# An antibody Fv against a response regulator receiver domain

The surface covered by this Fv comprised an exposed β-strand and the helices and loops around it. It belonged to a response regulator receiver domain-containing protein from Ohtaekwangia.

Target sequence: MTKKIMVVEDTPDLLQHVTDFLTMEGYDVEPCANGHEAYKRLVYSIPDLIITDLLMPKLDGFALIEKIAQDKMMRNIPIAIFSAKPPHENEARALSLNVKAFIKKPCSLDDLHEVIKSILDK

Starting Fv: VH: DVQLVESGGGLVQPGGSRKLSCAASGFTYKYSWMHWVRQAPEMGLEWVAYIKVINDLIYYGDTVKGRFTISRDNPKNTLFLQMTSLRSEDTAMYYCARYDFSPGGSPEVKVYWGQGTSVTVSS VL: NIMLTQSPSSLAVSAGERVTMSCKSTQSRSPGFYIVSFFAWYQQKPGQSPKLLIYWISNRASGVPDRFTGSGSGTDFTLTINSVQPEDLAVYYCHQLSDTSTFGGGTKLEIK

Predicted complex (target, then binder):
């Protein structure tokens, strides 16, 4: 069964590169340019994983994640954070909100694929 | 300080059922994880199950999956463990534990343990 | 599944000695990503419930003496007691919490 991944990233070139890579690895990828667009799409389509940046215009990444956590249809979706920021000051909040991993920017494609498999292939 | 009081332990026959309760003092805290942890006589700690208060996500240890059900009652601030198909190896002291994670930037975590309730599975 | 291996399983030392005990996890952190998990050490004295000692690898819980030090990274974690006291007689457990909650097998500390 093909796994569906939503990717939320406001840098167009990076969003495209991640989308192309994950599509080539066999995932069904839903790219979103910001948290507001992502939340609107989640009403109609539930992915197997959300990969999101934290620092985004309109709706930042933790605001998106908290909205997801409060919705019965969305709250079980695993989340990975794709961020340049050190993750340590947000670990407790992330752990409480079904965030499974932090992915450092920049990351190798091998690391990206490894973290996705660790979350999806339990 | 939050106080946790377990109850419902006792002697039960193999194949039987038992429901444990853990009453927590104070208020419901949305960044809490509520745990059941057991310890067989002369043995180490073994995780049984936990539930996240914020989204009710539930996780079970492999040895109890399919036989035990964790649940909670928000108005009563009470955690439950419904045990079925009990085996002699389920004999243990059952602890309730509450992990309170801090929101925002604080790393502080508070962990509260009850005194435990004993379950003995024997003919 | 994450497994935690503690060593040694038991040890006996004189009061005032330095003690180091180890906990190794099957889950590693990569330089390019970091799986969210909570790592802690617990002390369980005879006849008592466990007590949180160290959280987030190296932070002492409230009321824990500064002779207790936690450290580690990757798969390797260490609890050190710099000058063991008689009241430190206990079993010490490491714990890693993510989707699963895993305890190590424990290290029993005895005072000669």
């Amino acid at each position: 069964m093909t796994k569906k991944i939503m990717v939320v990233e406001d840098t167009p070139d990076l969003l495209q590169h991640v989308t192309d890579f994950l599509t080539m690895e066999g995932y069904d990828v839903e790219p979103c340019a910001n948290g507001h667009e992502a939340y609107k799409r989640l009403v109609y389509s539930i992915p197997d994983l959300i990969i999101t940046d934290l620092l985004m215009p309109k709706l930042d990444g933790f605001a998106l994640i908290e909205k997801i956590a409060q919705d019965k249809m969305m709250r079980n979706i695993p989340i990975a954070i794709f961020s340049a920021k050190p993750p340590h000051e947000n670990e407790a909040r992330a752990l409480s909100l079904n965030v499974k991993a932090f992915i450092k920017k920049p990351c190798s494609l091998d690391d990206l694929h490894e973290v996705i498999k660790s979350i999806l292939d339990k | 300080d939050v106080q946790l009081v377990e109850s419902g332990g006792g002697l039960v026959q193999p194949g039987g059922s038992r429901k444990l309760s853990c009453a927590a003092s104070g208020f419901t805290y949305k960044y809490s994880w509520m745990h059941w942890v057991r310890q067989a006589p002369e043995m180490g700690l073994e995780w049984v199950a936990y539930i996240k208060v914020i989204n009710d996500l539930i996780y079970y240890g492999d040895t109890v999956k399919g036989r035990f059900t964790i649940s909670r009652d928000n108005p009563k601030n009470t955690l439950f463990l419904q045990m079925t198909s009990l085996r002699s190896e389920d004999t243990a002291m059952y602890y309730c534990a509450r992990y309170d994670f801090s929101p925002g930037g604080s790393p502080e975590v508070k962990v509260y343990w009850g005194q435990g309730t004993s379950v003995t599975v024997s003919s | 599944n994450i497994m935690l291996t503690q060593s040694p399983s038991s040890l006996a030392v004189s009061a005032g000695e330095r003690v180091t005990m180890s906990c190794k996890s099957t889950q590693s952190r990569s330089p390019g990503f970091y799986i969210v998990s909570f790592f802690a050490w617990y002390q369980q004295k005879p006849g008592q419930s466990p007590k949180l000692l160290i959280y987030w690898i190296s932070n002492r819980a409230s009321g824990v003496p500064d002779r207790f030090t936690g450290s580690g990274s990757g798969t390797d974690f260490t609890l050190t007691i710099n000058s063991v006291q008689p009241e430190d007689l206990a079993v010490y457990y490491c714990h890693q919490l993510s989707d699963t909650s895993t305890f190590g097998g424990g290290t029993k500390l005895e005072i000669k």

All structures and effects on binding described here were calculated, and none was measured. Binder residues carry the prefix HC (heavy chain) or LC (light chain) and are numbered sequentially along each chain. Each variant was compared with the parent, the best design up to that point, and only improvements were carried forward.

## 1. LC R29Y and LC G32N

LC Arg29 formed a salt bridge with target Glu91, and LC Gly32 a backbone hydrogen bond with target Lys104. Computed binding stayed about level. LC Tyr29 found no steady partner, while LC Asn32 kept the backbone bond and added a hydrogen bond to target Asp111, so gain may have offset loss.

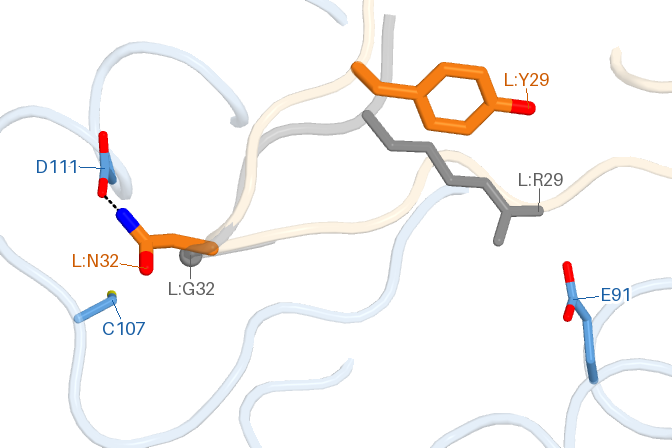
LC G32N and LC R29Y (old side chains gray, new orange) with target Glu91, Cys107 and Asp111 (blue). In every panel, a dashed line is a polar contact in that particular model; the description keeps to bonds found in a majority of the models.

## 2. LC S37R and LC F38I

LC Ser37 grazed target Glu91 and Leu95, and LC Phe38 grazed the same leucine. The replacements were predicted to destabilize the complex. No reliable binding geometry emerged, leaving the cause unexplained.

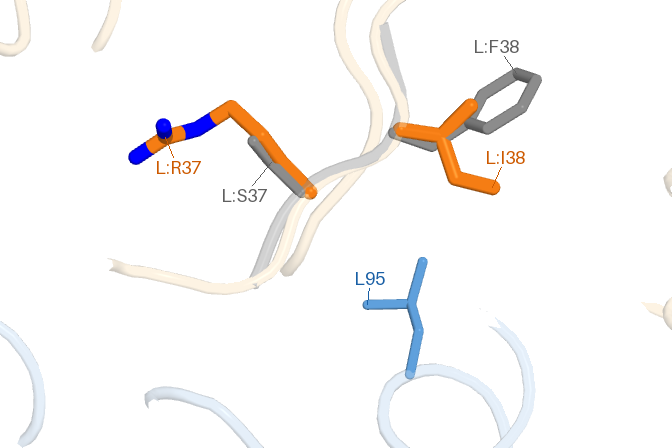
LC F38I and LC S37R with target Leu95.

## 3. HC S106N and LC Y34Q

HC Ser106 brushed target Ala92. LC Tyr34 lay against target Pro87, Glu91 and Phe102, hydrogen-bonding to the glutamate and the phenylalanine's backbone. Computed binding went up, and this variant became the parent. LC Gln34 kept both bonds, suggesting that the ring was dispensable, although LC Arg29 lost its salt bridge. HC Asn106 remained peripheral.

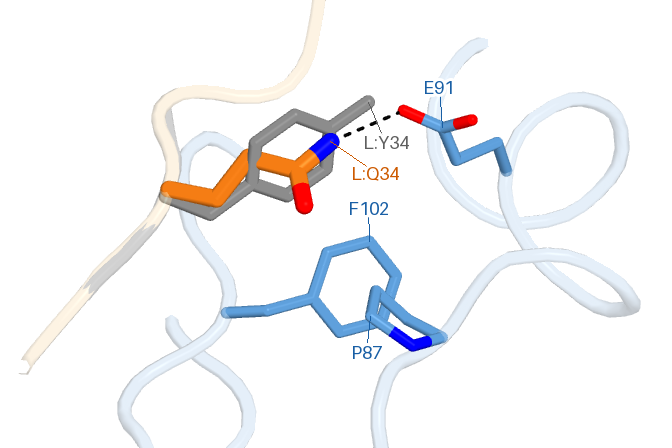
LC Y34Q with target Pro87, Glu91 and Phe102.

## 4. HC I54T and LC F33M

HC Ile54 scarcely reached target Arg75, whereas LC Phe33 nestled against target Ile103, Asp111, Glu114 and Val115. Computed binding fell sharply, and the Fv could not be placed with confidence. Flexible methionine may have substituted poorly for the broad ring, though neither replacement was tested alone.

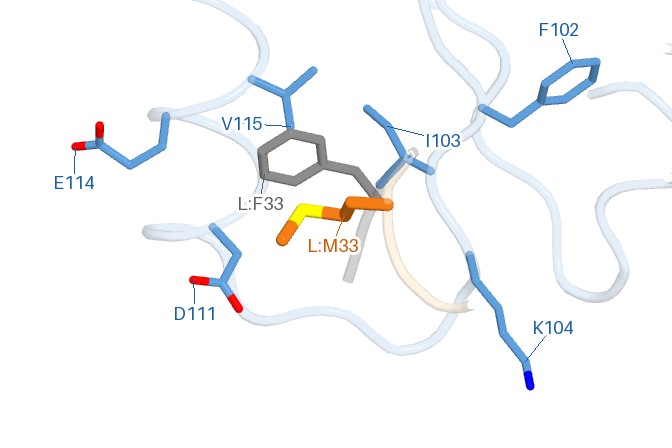
LC F33M with target Ile103, Asp111, Glu114 and Val115.

## 5. LC S30L and LC P31R

LC Ser30 hydrogen-bonded to target Asp111, and LC Pro31 skimmed target Lys104. Computed binding went down. LC Leu30 made no lasting contact, LC Arg31 only brushed target Asp111, and LC Phe33 left target Glu114. Losing the hydrogen bond or proline's rigidity may have loosened the loop.

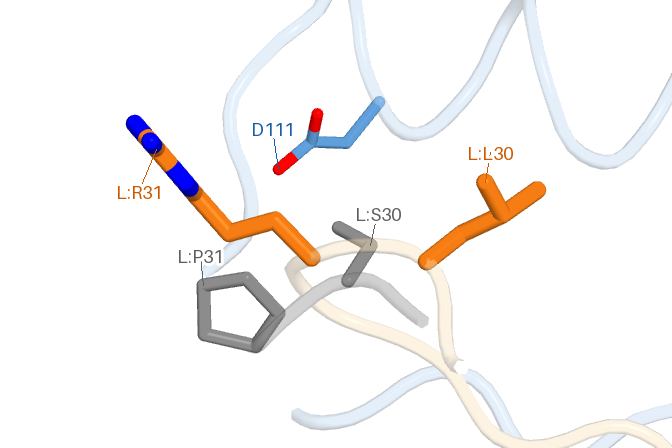
LC S30L and LC P31R with target Asp111.

## 6. HC L57V and LC G32A

HC Leu57 rested on target Asn76, while LC Gly32 bonded to the backbone of target Lys104. The pair was predicted to destabilize the complex greatly. The shorter HC Val57 hardly reached its partner. LC Ala32 kept its bond and pressed on target Asp111, which lost its hydrogen bond to LC Ser30. Either disturbance could have been responsible.

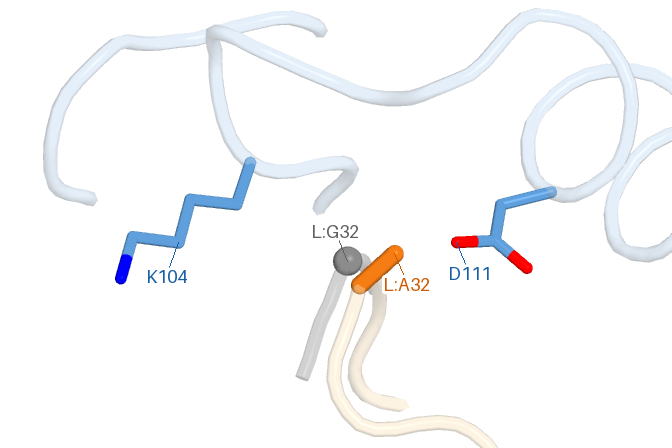
LC G32A with target Lys104 and Asp111.

## 7. HC K52Q and LC F38L

HC Lys52 sat near the like-charged target Lys100, and LC Phe38 lightly touched target Leu95. The replacements were predicted to stabilize the complex, and both were kept. HC Gln52 grazed target Asn98, while LC Leu38 retained the light contact. Relief of charge repulsion was a plausible cause, though it was not isolated.

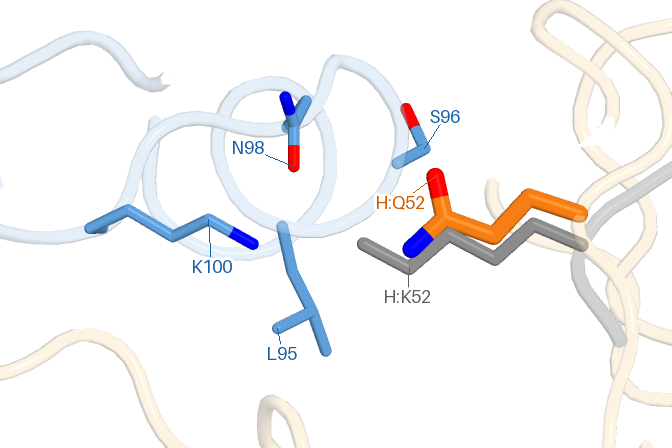
HC K52Q with target Leu95, Ser96, Asn98 and Lys100.

## 8. HC N55T and LC V36I

HC Asn55 leaned on target Arg75. LC Val36 fitted against target Leu95 and Val99 through Phe102, with a backbone bond to target Lys100. Computed binding rose, giving a new parent. LC Ile36 kept those contacts, perhaps filling the space better. HC Thr55 met target Ala69 and made a backbone hydrogen bond with target Arg75. Nearby, HC Gln52 bonded to target Asn98 and HC Ile54 reached target Glu66 and Gln70, so either chain may have contributed.

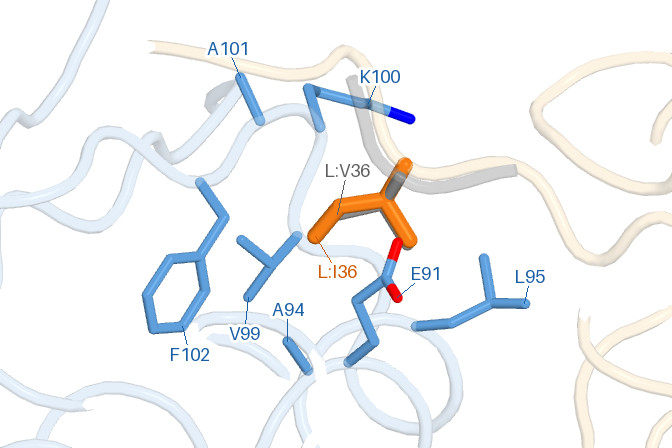
LC V36I with target Leu95 and Val99 through Phe102.

## 9. HC Y31I and LC I36F

HC Tyr31 lay against target Glu66 and Leu97, hydrogen-bonding to the glutamate. LC Ile36 occupied the niche between target Leu95 and the strand. Computed binding dropped steeply, and no dependable model of the complex resulted. A lost hydroxyl and an oversized ring were both possible causes.

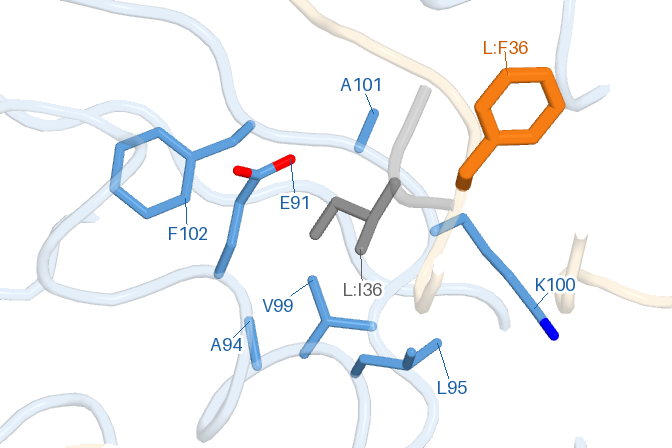
LC I36F, laid onto the parent's pose, with target Leu95 and Val99 through Phe102.

## 10. HC L57V and LC I36F

HC Leu57 now rested on target Arg75, and LC Ile36 sat beside target Leu95. Strong destabilization of the complex was predicted, with the Fv's placement uncertain. Both replacements had appeared in earlier unfavorable pairs, so their effects could not be separated.

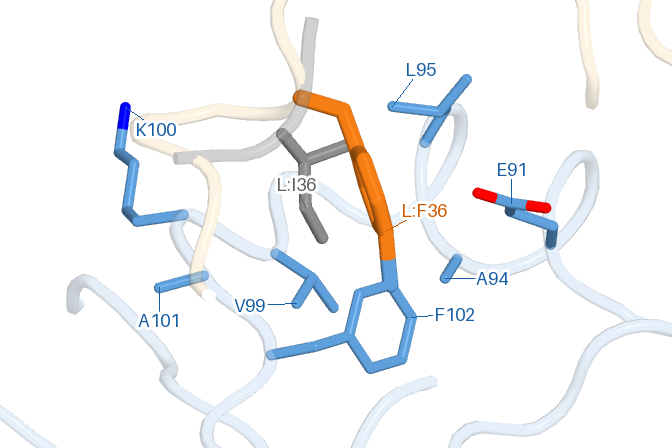
LC I36F with target Ala94, Leu95, Val99 and Phe102.

## 11. HC Y31F and HC L57I

HC Tyr31 hydrogen-bonded to target Glu66, and HC Leu57 contacted target Arg75. Computed binding declined. HC Phe31 lay on target Ser96 and Leu97, and HC Ile57 on target Asn76. Target Glu66 lost both the hydrogen bond and its contact with HC Ile54, perhaps outweighing a new salt bridge between HC Asp56 and target Arg75.

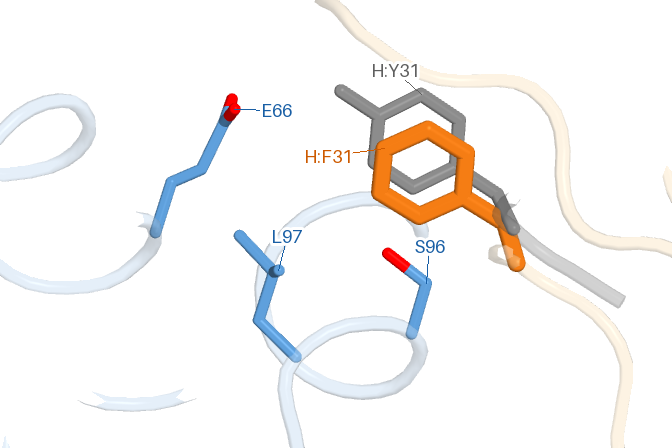
HC Y31F with target Glu66, Ser96 and Leu97.

## 12. HC G105D and LC I36F

HC Gly105 skimmed target Glu89, while LC Ile36 packed along the strand. Computed binding went far down. HC Asp105 stayed marginal, though near a like charge. LC Phe36 lost the strand packing and the backbone bond to target Lys100, suggesting that the niche could not accommodate a ring, consistent with variants 9 and 10.

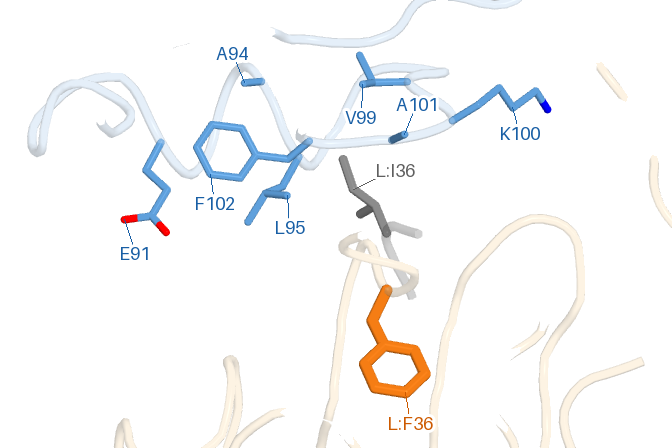
LC I36F with target Leu95, Lys100, Ala101 and Phe102.

## 13. LC G32N and LC L38W

LC Gly32 bonded to the backbone of target Lys104, and LC Leu38 brushed target Leu95. This combination was predicted to destabilize the complex severely. LC Asn32 again added a bond to target Asp111, and LC Trp38 gained no contacts, while HC Leu57 and LC Phe33 lost packing. Because the asparagine had been tolerated in variant 1, tryptophan's bulk was the likelier cause.

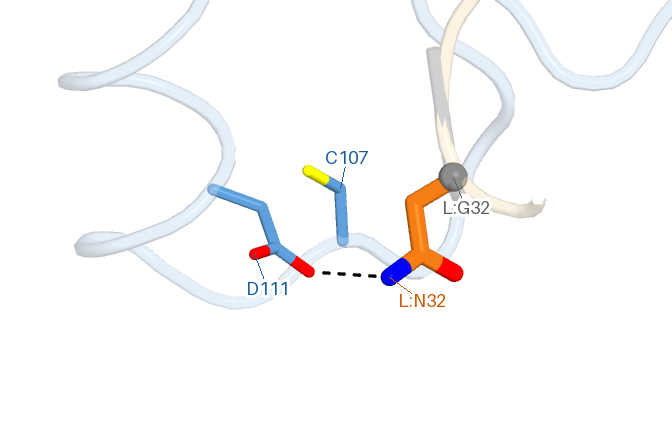
LC G32N with target Cys107 and Asp111.

## 14. HC N106L and LC S30E

HC Asn106 and LC Ser30 made glancing contact with target Ala92 and Glu114, respectively. Predicted stability was essentially unchanged. HC Leu106 remained peripheral and LC Glu30 had no steady partner, suggesting that neither position contributed much in this parent.

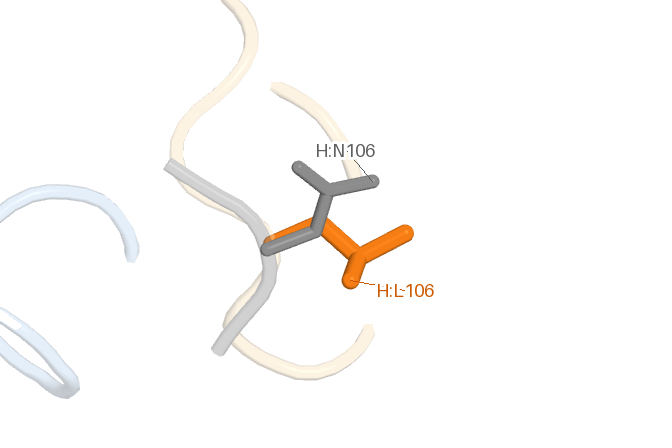
HC N106L, with no target residue near enough to be drawn.

## 15. LC P31I and LC D99A

LC Pro31 had no consistent target contact, whereas LC Asp99 formed a salt bridge with target Lys100. A large fall in computed binding followed. LC Ile31 stayed unengaged, and LC Ala99 hardly reached the lysine. The lost charge pair probably mattered, although removing proline might also have altered its loop.

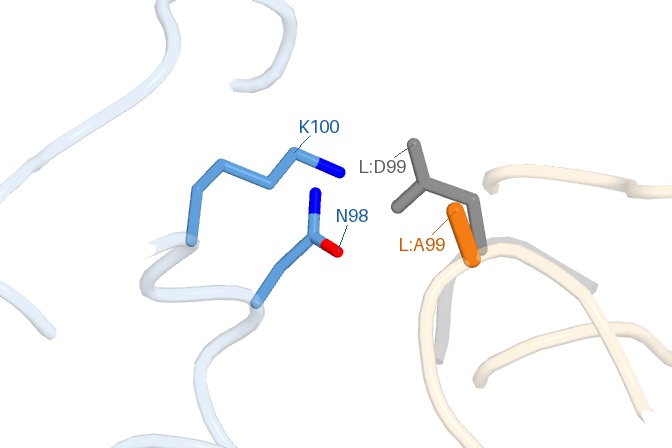
LC D99A with target Asn98 and Lys100.

## 16. HC Y59H and LC D99N

HC Tyr59 hydrogen-bonded to target Asn98, and LC Asp99 paired with target Lys100. The replacements were predicted to destabilize the complex strongly. HC His59 lost contact, while LC Asn99 still hydrogen-bonded to the lysine. Together with variant 15, this suggested a need for the negative charge, though the missing tyrosine may have shared responsibility.

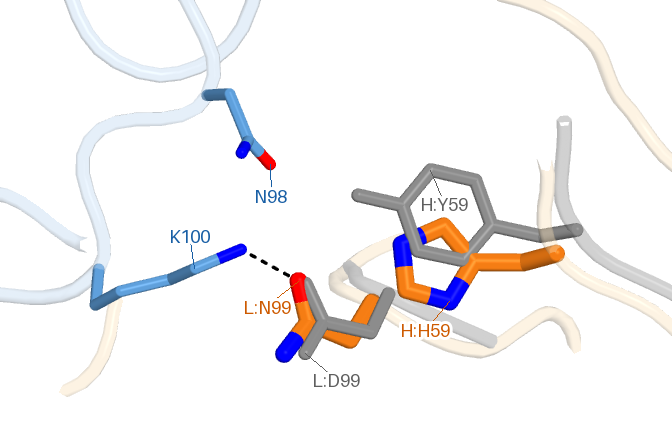
LC D99N and HC Y59H with target Asn98 and Lys100.

## 17. HC L57I and LC L97G

HC Leu57 lay against target Arg75, and LC Leu97 only grazed target Leu95. Computed binding plunged. Neither new residue held a contact, and the Fv shifted, parting HC Trp33 from target Leu95 and breaking the bond between HC Gln52 and target Asn98. LC Leu97 may have braced the binding loops in a way glycine could not.

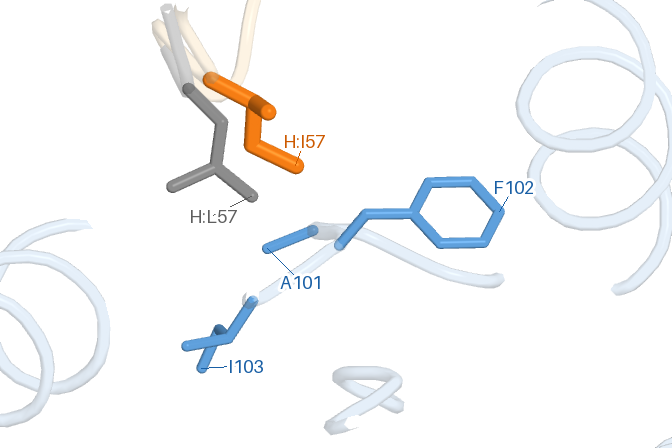
HC L57I, with the parent laid onto the variant's pose and target Ala101, Phe102 and Ile103 drawn.

## The resulting design and the target's preferences

Variant 8 was the best design, with a confidently modelled interface and computed binding far above the starting level. It carried HC K52Q, N55T and S106N, and LC Y34Q, V36I and F38L.

Final Fv: VH: DVQLVESGGGLVQPGGSRKLSCAASGFTYKYSWMHWVRQAPEMGLEWVAYIQVITDLIYYGDTVKGRFTISRDNPKNTLFLQMTSLRSEDTAMYYCARYDFSPGGNPEVKVYWGQGTSVTVSS VL: NIMLTQSPSSLAVSAGERVTMSCKSTQSRSPGFQIISLFAWYQQKPGQSPKLLIYWISNRASGVPDRFTGSGSGTDFTLTINSVQPEDLAVYYCHQLSDTSTFGGGTKLEIK

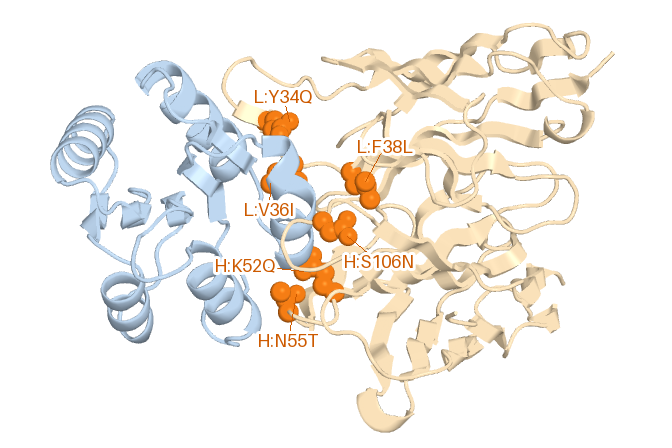
The final complex, with the target pale blue, the binder pale orange and side chains that differ from the start as orange spheres.

The predictions favored a light-chain loop that bound along the target's strand through the backbones of LC Gly32, Gln34 and Ile36. Its preferred side chains were an aromatic ring at LC 33, a hydrogen-bond donor for target Glu91 at LC 34, and a branched aliphatic group at LC 36. HC Trp33, HC Phe101 and LC Trp56 surrounded target Leu95 with rings.

Around target Asn98 and Lys100, the models favored an acid at LC 99, a neutral amide at HC 52 and tyrosine at HC 59. HC Tyr31, Ile54, Thr55 and Leu57 covered the patch from target Glu66 to Arg75, while HC Lys30 and LC Arg29 paired with target Glu66 and Glu91, respectively.

Because replacements came in pairs, individual preferences remained inferences. The predictions argued most consistently against phenylalanine at LC 36, a neutral residue at LC 99 and β-branching at HC 57. They also cautioned against removing LC Pro31, adding bulk at LC 38 or stripping the side chain from LC 97, even though these positions made little contact with the target.